# Nanobody side chains against a bacterial helix-turn-helix regulator

The target was a bacterial helix-turn-helix transcriptional regulator. The nanobody's site on it spanned helices, a loop and a short stretch of strand, mixing acidic and hydrophobic side chains.

Target sequence: MLFCVAMKPYSHPEPQDVTLPTVMQALSDPCRIEILRALMEEGELACGDIPLDISKATRSHHFAVLREAGLVLTRTEGTRCMTSVRTEEMEKRFPGLLDLVMREKAKKTGKKPAAKSL

Starting nanobody: QVQLQESGGGLVQAGGSLRLSCTTSGFPINNANLSWFRQAPGEEREFVGAIRMLGGTTDYADSVKGRFTISRDNAKNTFYLQMNSLKTEDTAVYYCAKASYKTDVGDPSEFKYWGQGTQVTVSS

All structures and binding effects here came from computed models of the complex, not from measurements. Numbering runs sequentially along each chain, without an antibody scheme.

## CDR3 and the CDR1 edge

In the first step, leucine in place of Asp104 in the binder was expected to lower affinity sharply. This CDR3 aspartate had no consistent target contact, yet the variant could not be placed reliably, so the contacts did not explain the loss.

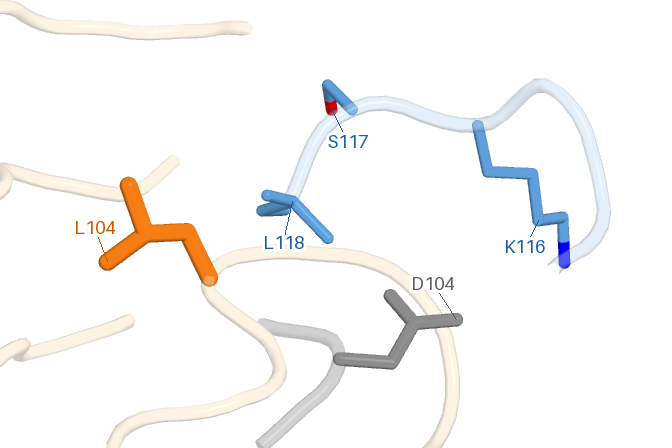
Leucine (orange) in place of binder Asp104 (gray), overlaid on the earlier pose, with target Lys116, Ser117 and Leu118 in blue. Throughout, dashed lines are the polar contacts of just the one model drawn; the text follows the consensus of the predictions, so the two can differ.

Tyrosine in place of Asn30, with leucine in place of Asn31, seemed to hurt predicted binding badly. In CDR1, Asn30 had hydrogen-bonded to target Glu88, and Asn31 to target Thr87 and the backbone of Gly43 and Val85. No dependable pose emerged. Leucine's side chain cannot make such bonds, though either swap could have been responsible.

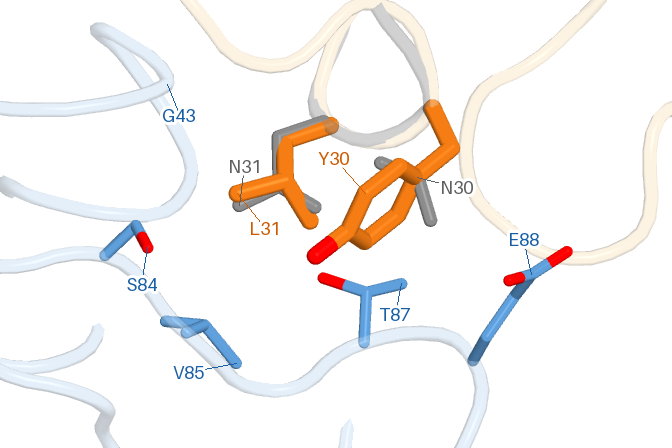
Tyrosine and leucine in place of binder Asn30 and Asn31, overlaid on the earlier pose beside target Gly43, Val85, Thr87 and Glu88.

With serine in place of Asn31 and asparagine in place of Asp59, binding was expected to fall far below the running best. The binder's placement became uncertain. Asp59 in CDR2 had no regular partner, so the likelier cause was serine being too short to bridge the target's loop and strand as Asn31 had.

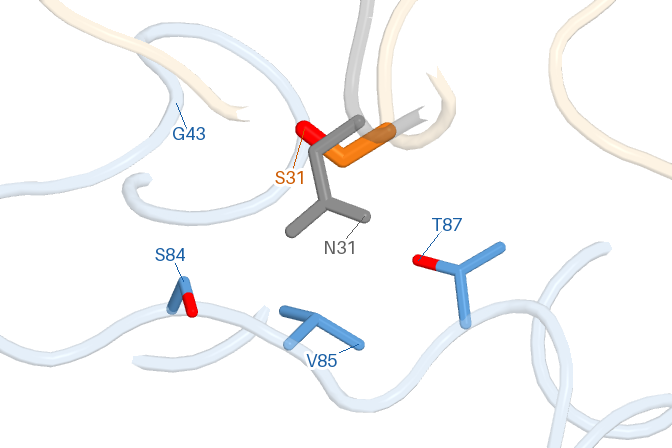
Serine in place of binder Asn31, with target Gly43, Ser84, Val85 and Thr87.

Arginine in place of Asn30, plus threonine in place of Val105, was expected to reduce affinity greatly. Arginine might in principle have paired with target Glu88, Asn30's partner, but no convincing complex formed. Val105 in CDR3 had made no lasting contact, and the two effects could not be separated.

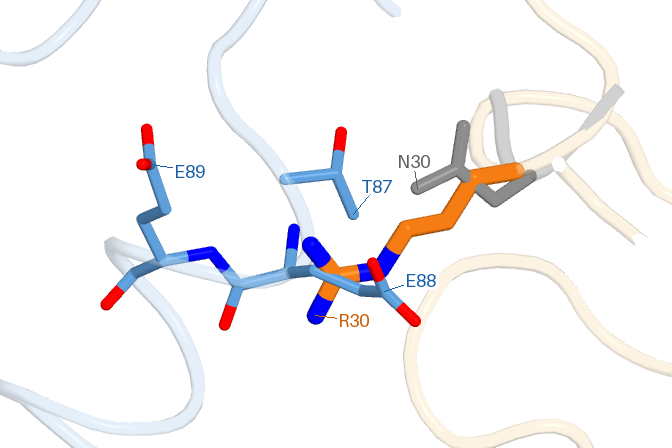
Arginine in place of binder Asn30, overlaid on the earlier pose near target Thr87, Glu88 and Glu89.

Serine in place of Phe27 looked very damaging to predicted binding. The phenylalanine had only grazed target Glu42 and Glu44, yet without it the pose was unresolved. Its ring may have supported the shape of CDR1, as it often does in nanobodies.

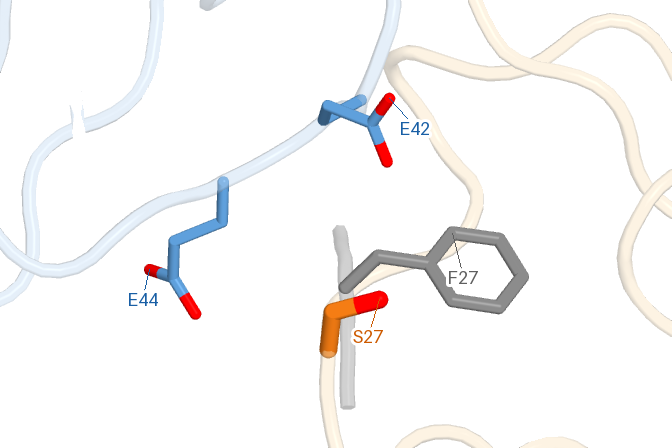
Serine in place of binder Phe27, overlaid on the earlier pose beside target Glu42 and Glu44.

## Around the target's methionines

With phenylalanine in place of Tyr101, binding was expected to decrease relative to the running best. This CDR3 tyrosine had rested against target Met40 and Met102 and hydrogen-bonded to Asp99. Phenylalanine kept only the Met102 contact, and binder Lys98 also lost its bond to the backbone of target Glu42. The hydroxyl probably helped position both ring and loop.

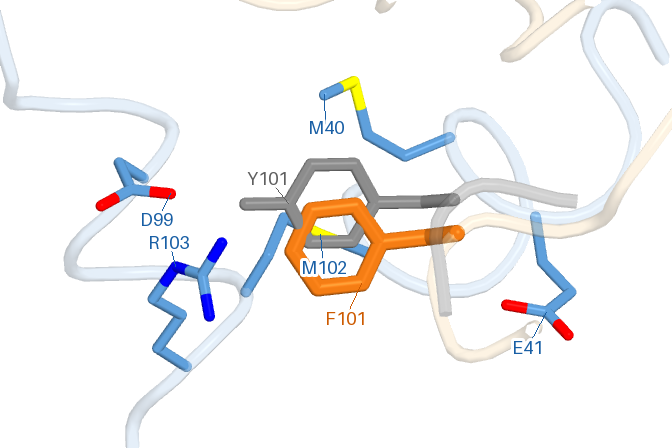
Phenylalanine in place of binder Tyr101, with target Met40, Asp99 and Met102.

Methionine in place of Arg52, with tyrosine in place of Ser100, was expected to weaken affinity severely. Arg52 in CDR2 had leaned on target Leu118, while Ser100 in CDR3 had touched and hydrogen-bonded to target Glu41. The variant had no trustworthy pose. A bulky ring may have crowded the target helix, but this step did not isolate it.

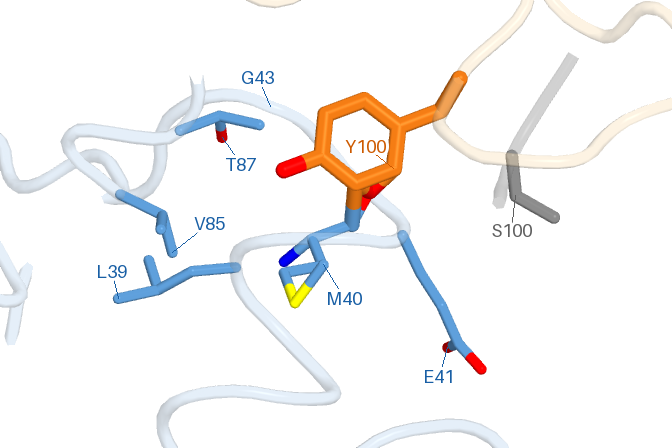
Tyrosine in place of binder Ser100, with target Leu39, Met40 and Glu41.

Arginine in place of Lys102 seemed neutral for predicted binding and was not carried forward. It preserved the lysine's hydrogen bond to the backbone of target Met102 but lost the packing against that residue, suggesting that this packing mattered little.

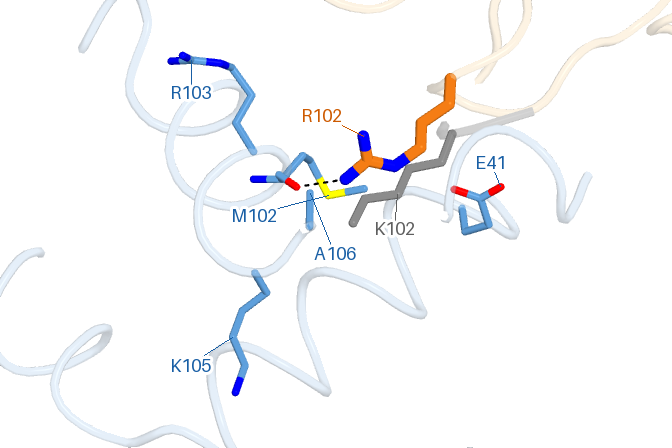
Arginine in place of binder Lys102, with target Glu41, Met102 and Arg103.

## The CDR1 and CDR2 face

Once leucine stood in place of Pro28 and glutamine in place of Asn30, binding was expected to drop steeply. Pro28 had nestled against target Glu44 and Ser84, and Asn30 had bonded to target Glu88. The variant found no clear seat. Losing proline's rigidity or lengthening the amide side chain could each have disturbed CDR1.

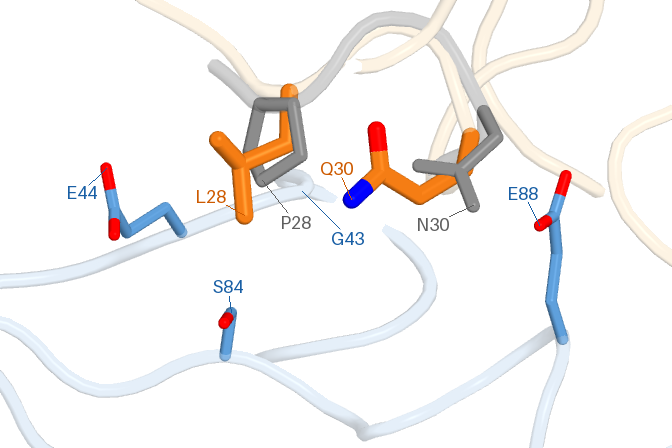
Leucine and glutamine in place of binder Pro28 and Asn30, with target Glu44, Ser84 and Glu88.

Glutamate in place of Asp59 was expected to leave affinity essentially intact. Neither acid engaged the target consistently, which fitted a conservative swap away from the interface. The starting design remained the running best.

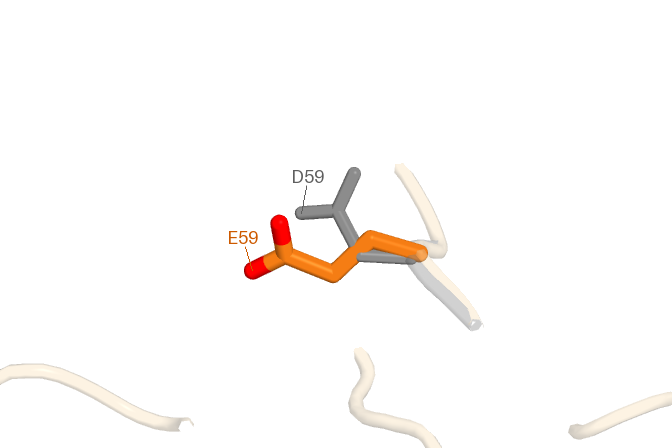
Glutamate in place of binder Asp59, with the old binder overlaid on the new pose and no target residue near enough to draw.

Tyrosine in place of Met53 appeared to cost a great deal of predicted binding. This CDR2 methionine had lain against target Met40, and the variant could not be positioned with confidence. A flexible, nonpolar chain presumably fitted where a broad, rigid ring did not.

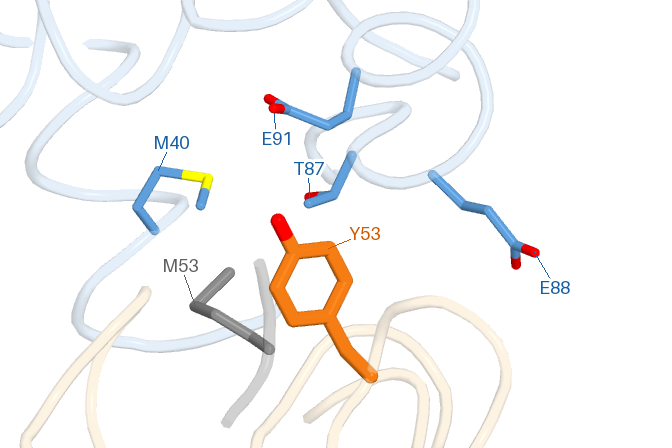
Tyrosine in place of binder Met53, with target Met40, Thr87, Glu88 and Glu91.

With serine in place of Asn30, binding was expected to increase, and this variant became the running best. The hydrogen bond to target Glu88 gave way to faint contact with Thr87 and Glu88, so contacts alone did not explain the gain. A smaller residue may have sat more comfortably here. That fitted the losses with tyrosine, arginine and glutamine, although each had come with another swap.

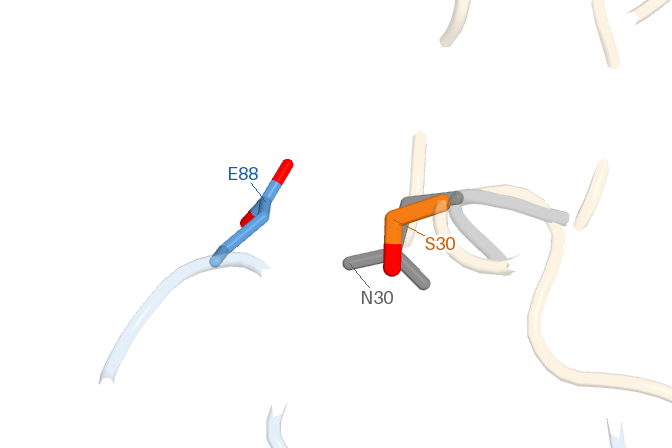
Serine in place of binder Asn30, beside target Glu88.

On that new background, serine in place of Asn31 with arginine in place of Lys102 was expected to lower affinity drastically. Asn31 had bonded to target Gly43, Val85 and Thr87, and Lys102 to target Met102, but the variant gave no reliable pose. Since the arginine alone had been neutral earlier, suspicion again fell on the shortened side chain at binder position 31.

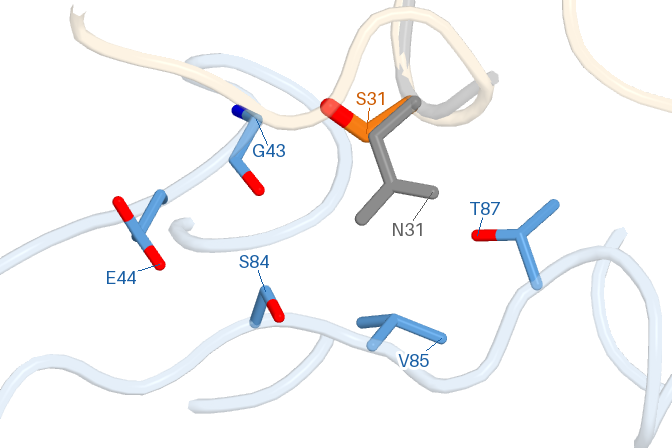
Serine in place of binder Asn31, overlaid on the earlier pose with target Gly43, Val85 and Thr87.

Lysine in place of Pro28 seemed to harm predicted binding heavily. Proline's fit against target Glu44 and Ser84 gave way to an uncertain placement, despite the prospect of a charge pair. Taken with the earlier leucine variant, this suggested that the compact ring or its backbone constraint mattered.

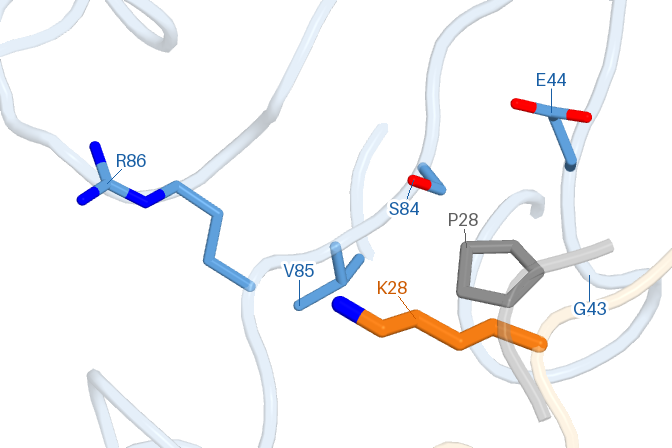
Lysine in place of binder Pro28, with target Gly43, Glu44 and Ser84.

## CDR3 beside target Glu41

With glycine in place of Ser100, binding was expected to rise far above the running best, and the swap was kept. Serine's hydrogen bond to target Glu41 disappeared, and glycine only brushed Met40 and Glu41. However, the backbone of binder Tyr101 now bonded to the backbone of target Met40, and the backbones of binder Tyr101 and Lys102 bonded to target Glu41. Removing the side chain probably gave the loop room or flexibility to settle against the helix.

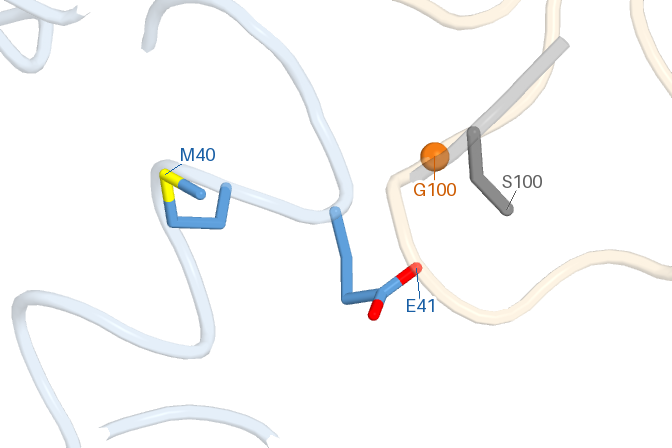
Glycine in place of binder Ser100, with target Met40 and Glu41.

Glycine in place of Ala99, together with serine in place of Lys102, was expected to raise affinity, and both were kept. Ala99 had scarcely reached target Glu41, and glycine made no persistent contact. Ser102 gave up lysine's packing and its bond to target Met102, retained the backbone bond to Glu41, and added a side-chain bond to that glutamate. The short hydroxyl may have suited the repositioned loop, but neither swap was tested alone.

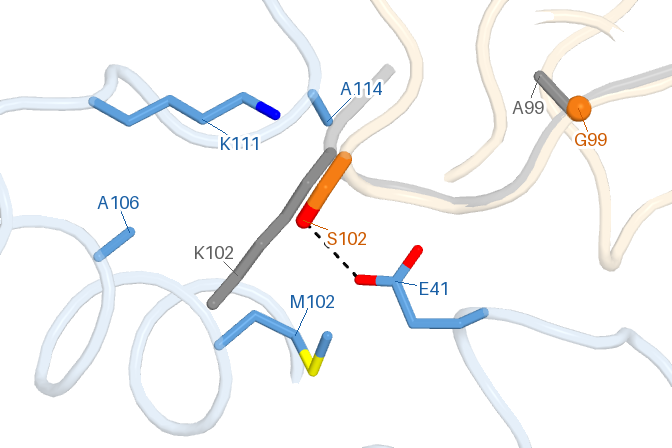
Glycine and serine in place of binder Ala99 and Lys102, with target Glu41, Met102 and Ala106.

## The whole interface

The best design overall carried Ser30, Gly99, Gly100 and Ser102. Its predicted binding was far better than the start's, and its interface was modelled with confidence.

Final nanobody: QVQLQESGGGLVQAGGSLRLSCTTSGFPISNANLSWFRQAPGEEREFVGAIRMLGGTTDYADSVKGRFTISRDNAKNTFYLQMNSLKTEDTAVYYCAKGGYSTDVGDPSEFKYWGQGTQVTVSS

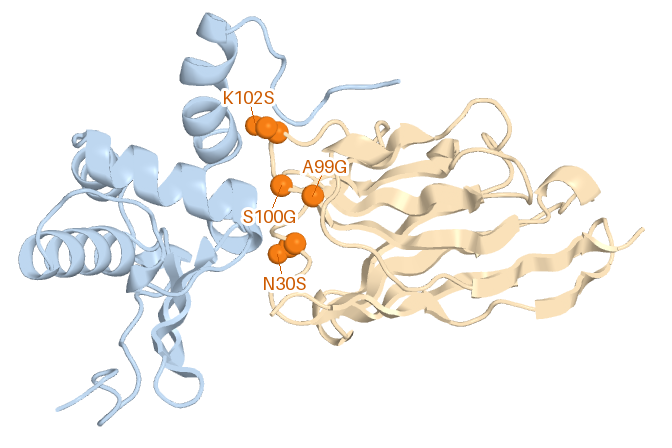
The final complex, with the target pale blue, the binder pale orange and side chains that differ from the start as orange spheres.

In CDR3, the predictions favored glycine at position 100, with the neighbouring backbone bonding to target Met40 and Glu41, and tyrosine at 101 to cover the target methionines and reach Asp99. Gly99 and Ser102 were favored as a pair.

In CDR1, they favored phenylalanine at 27, proline at 28, a small serine at 30 and asparagine at 31, whose amide reached the target backbone. CDR2 supplied nonpolar contact with target Met40 through Met53 and Leu54, while framework Arg72 and Asn74 met target Glu88 with a salt bridge and a hydrogen bond, respectively. Of those binder residues in CDR2 and the framework, only Met53 was varied.

The predictions argued against tyrosine at binder position 53, leucine at 104 and, less directly, bulk at 30 or 100. Adding positive charge in CDR1 did not pay in the variants tried, despite the nearby target glutamates. They favored small residues where the loops approached the target, with the hydrogen bonds of Asn31 and Tyr101 preserved.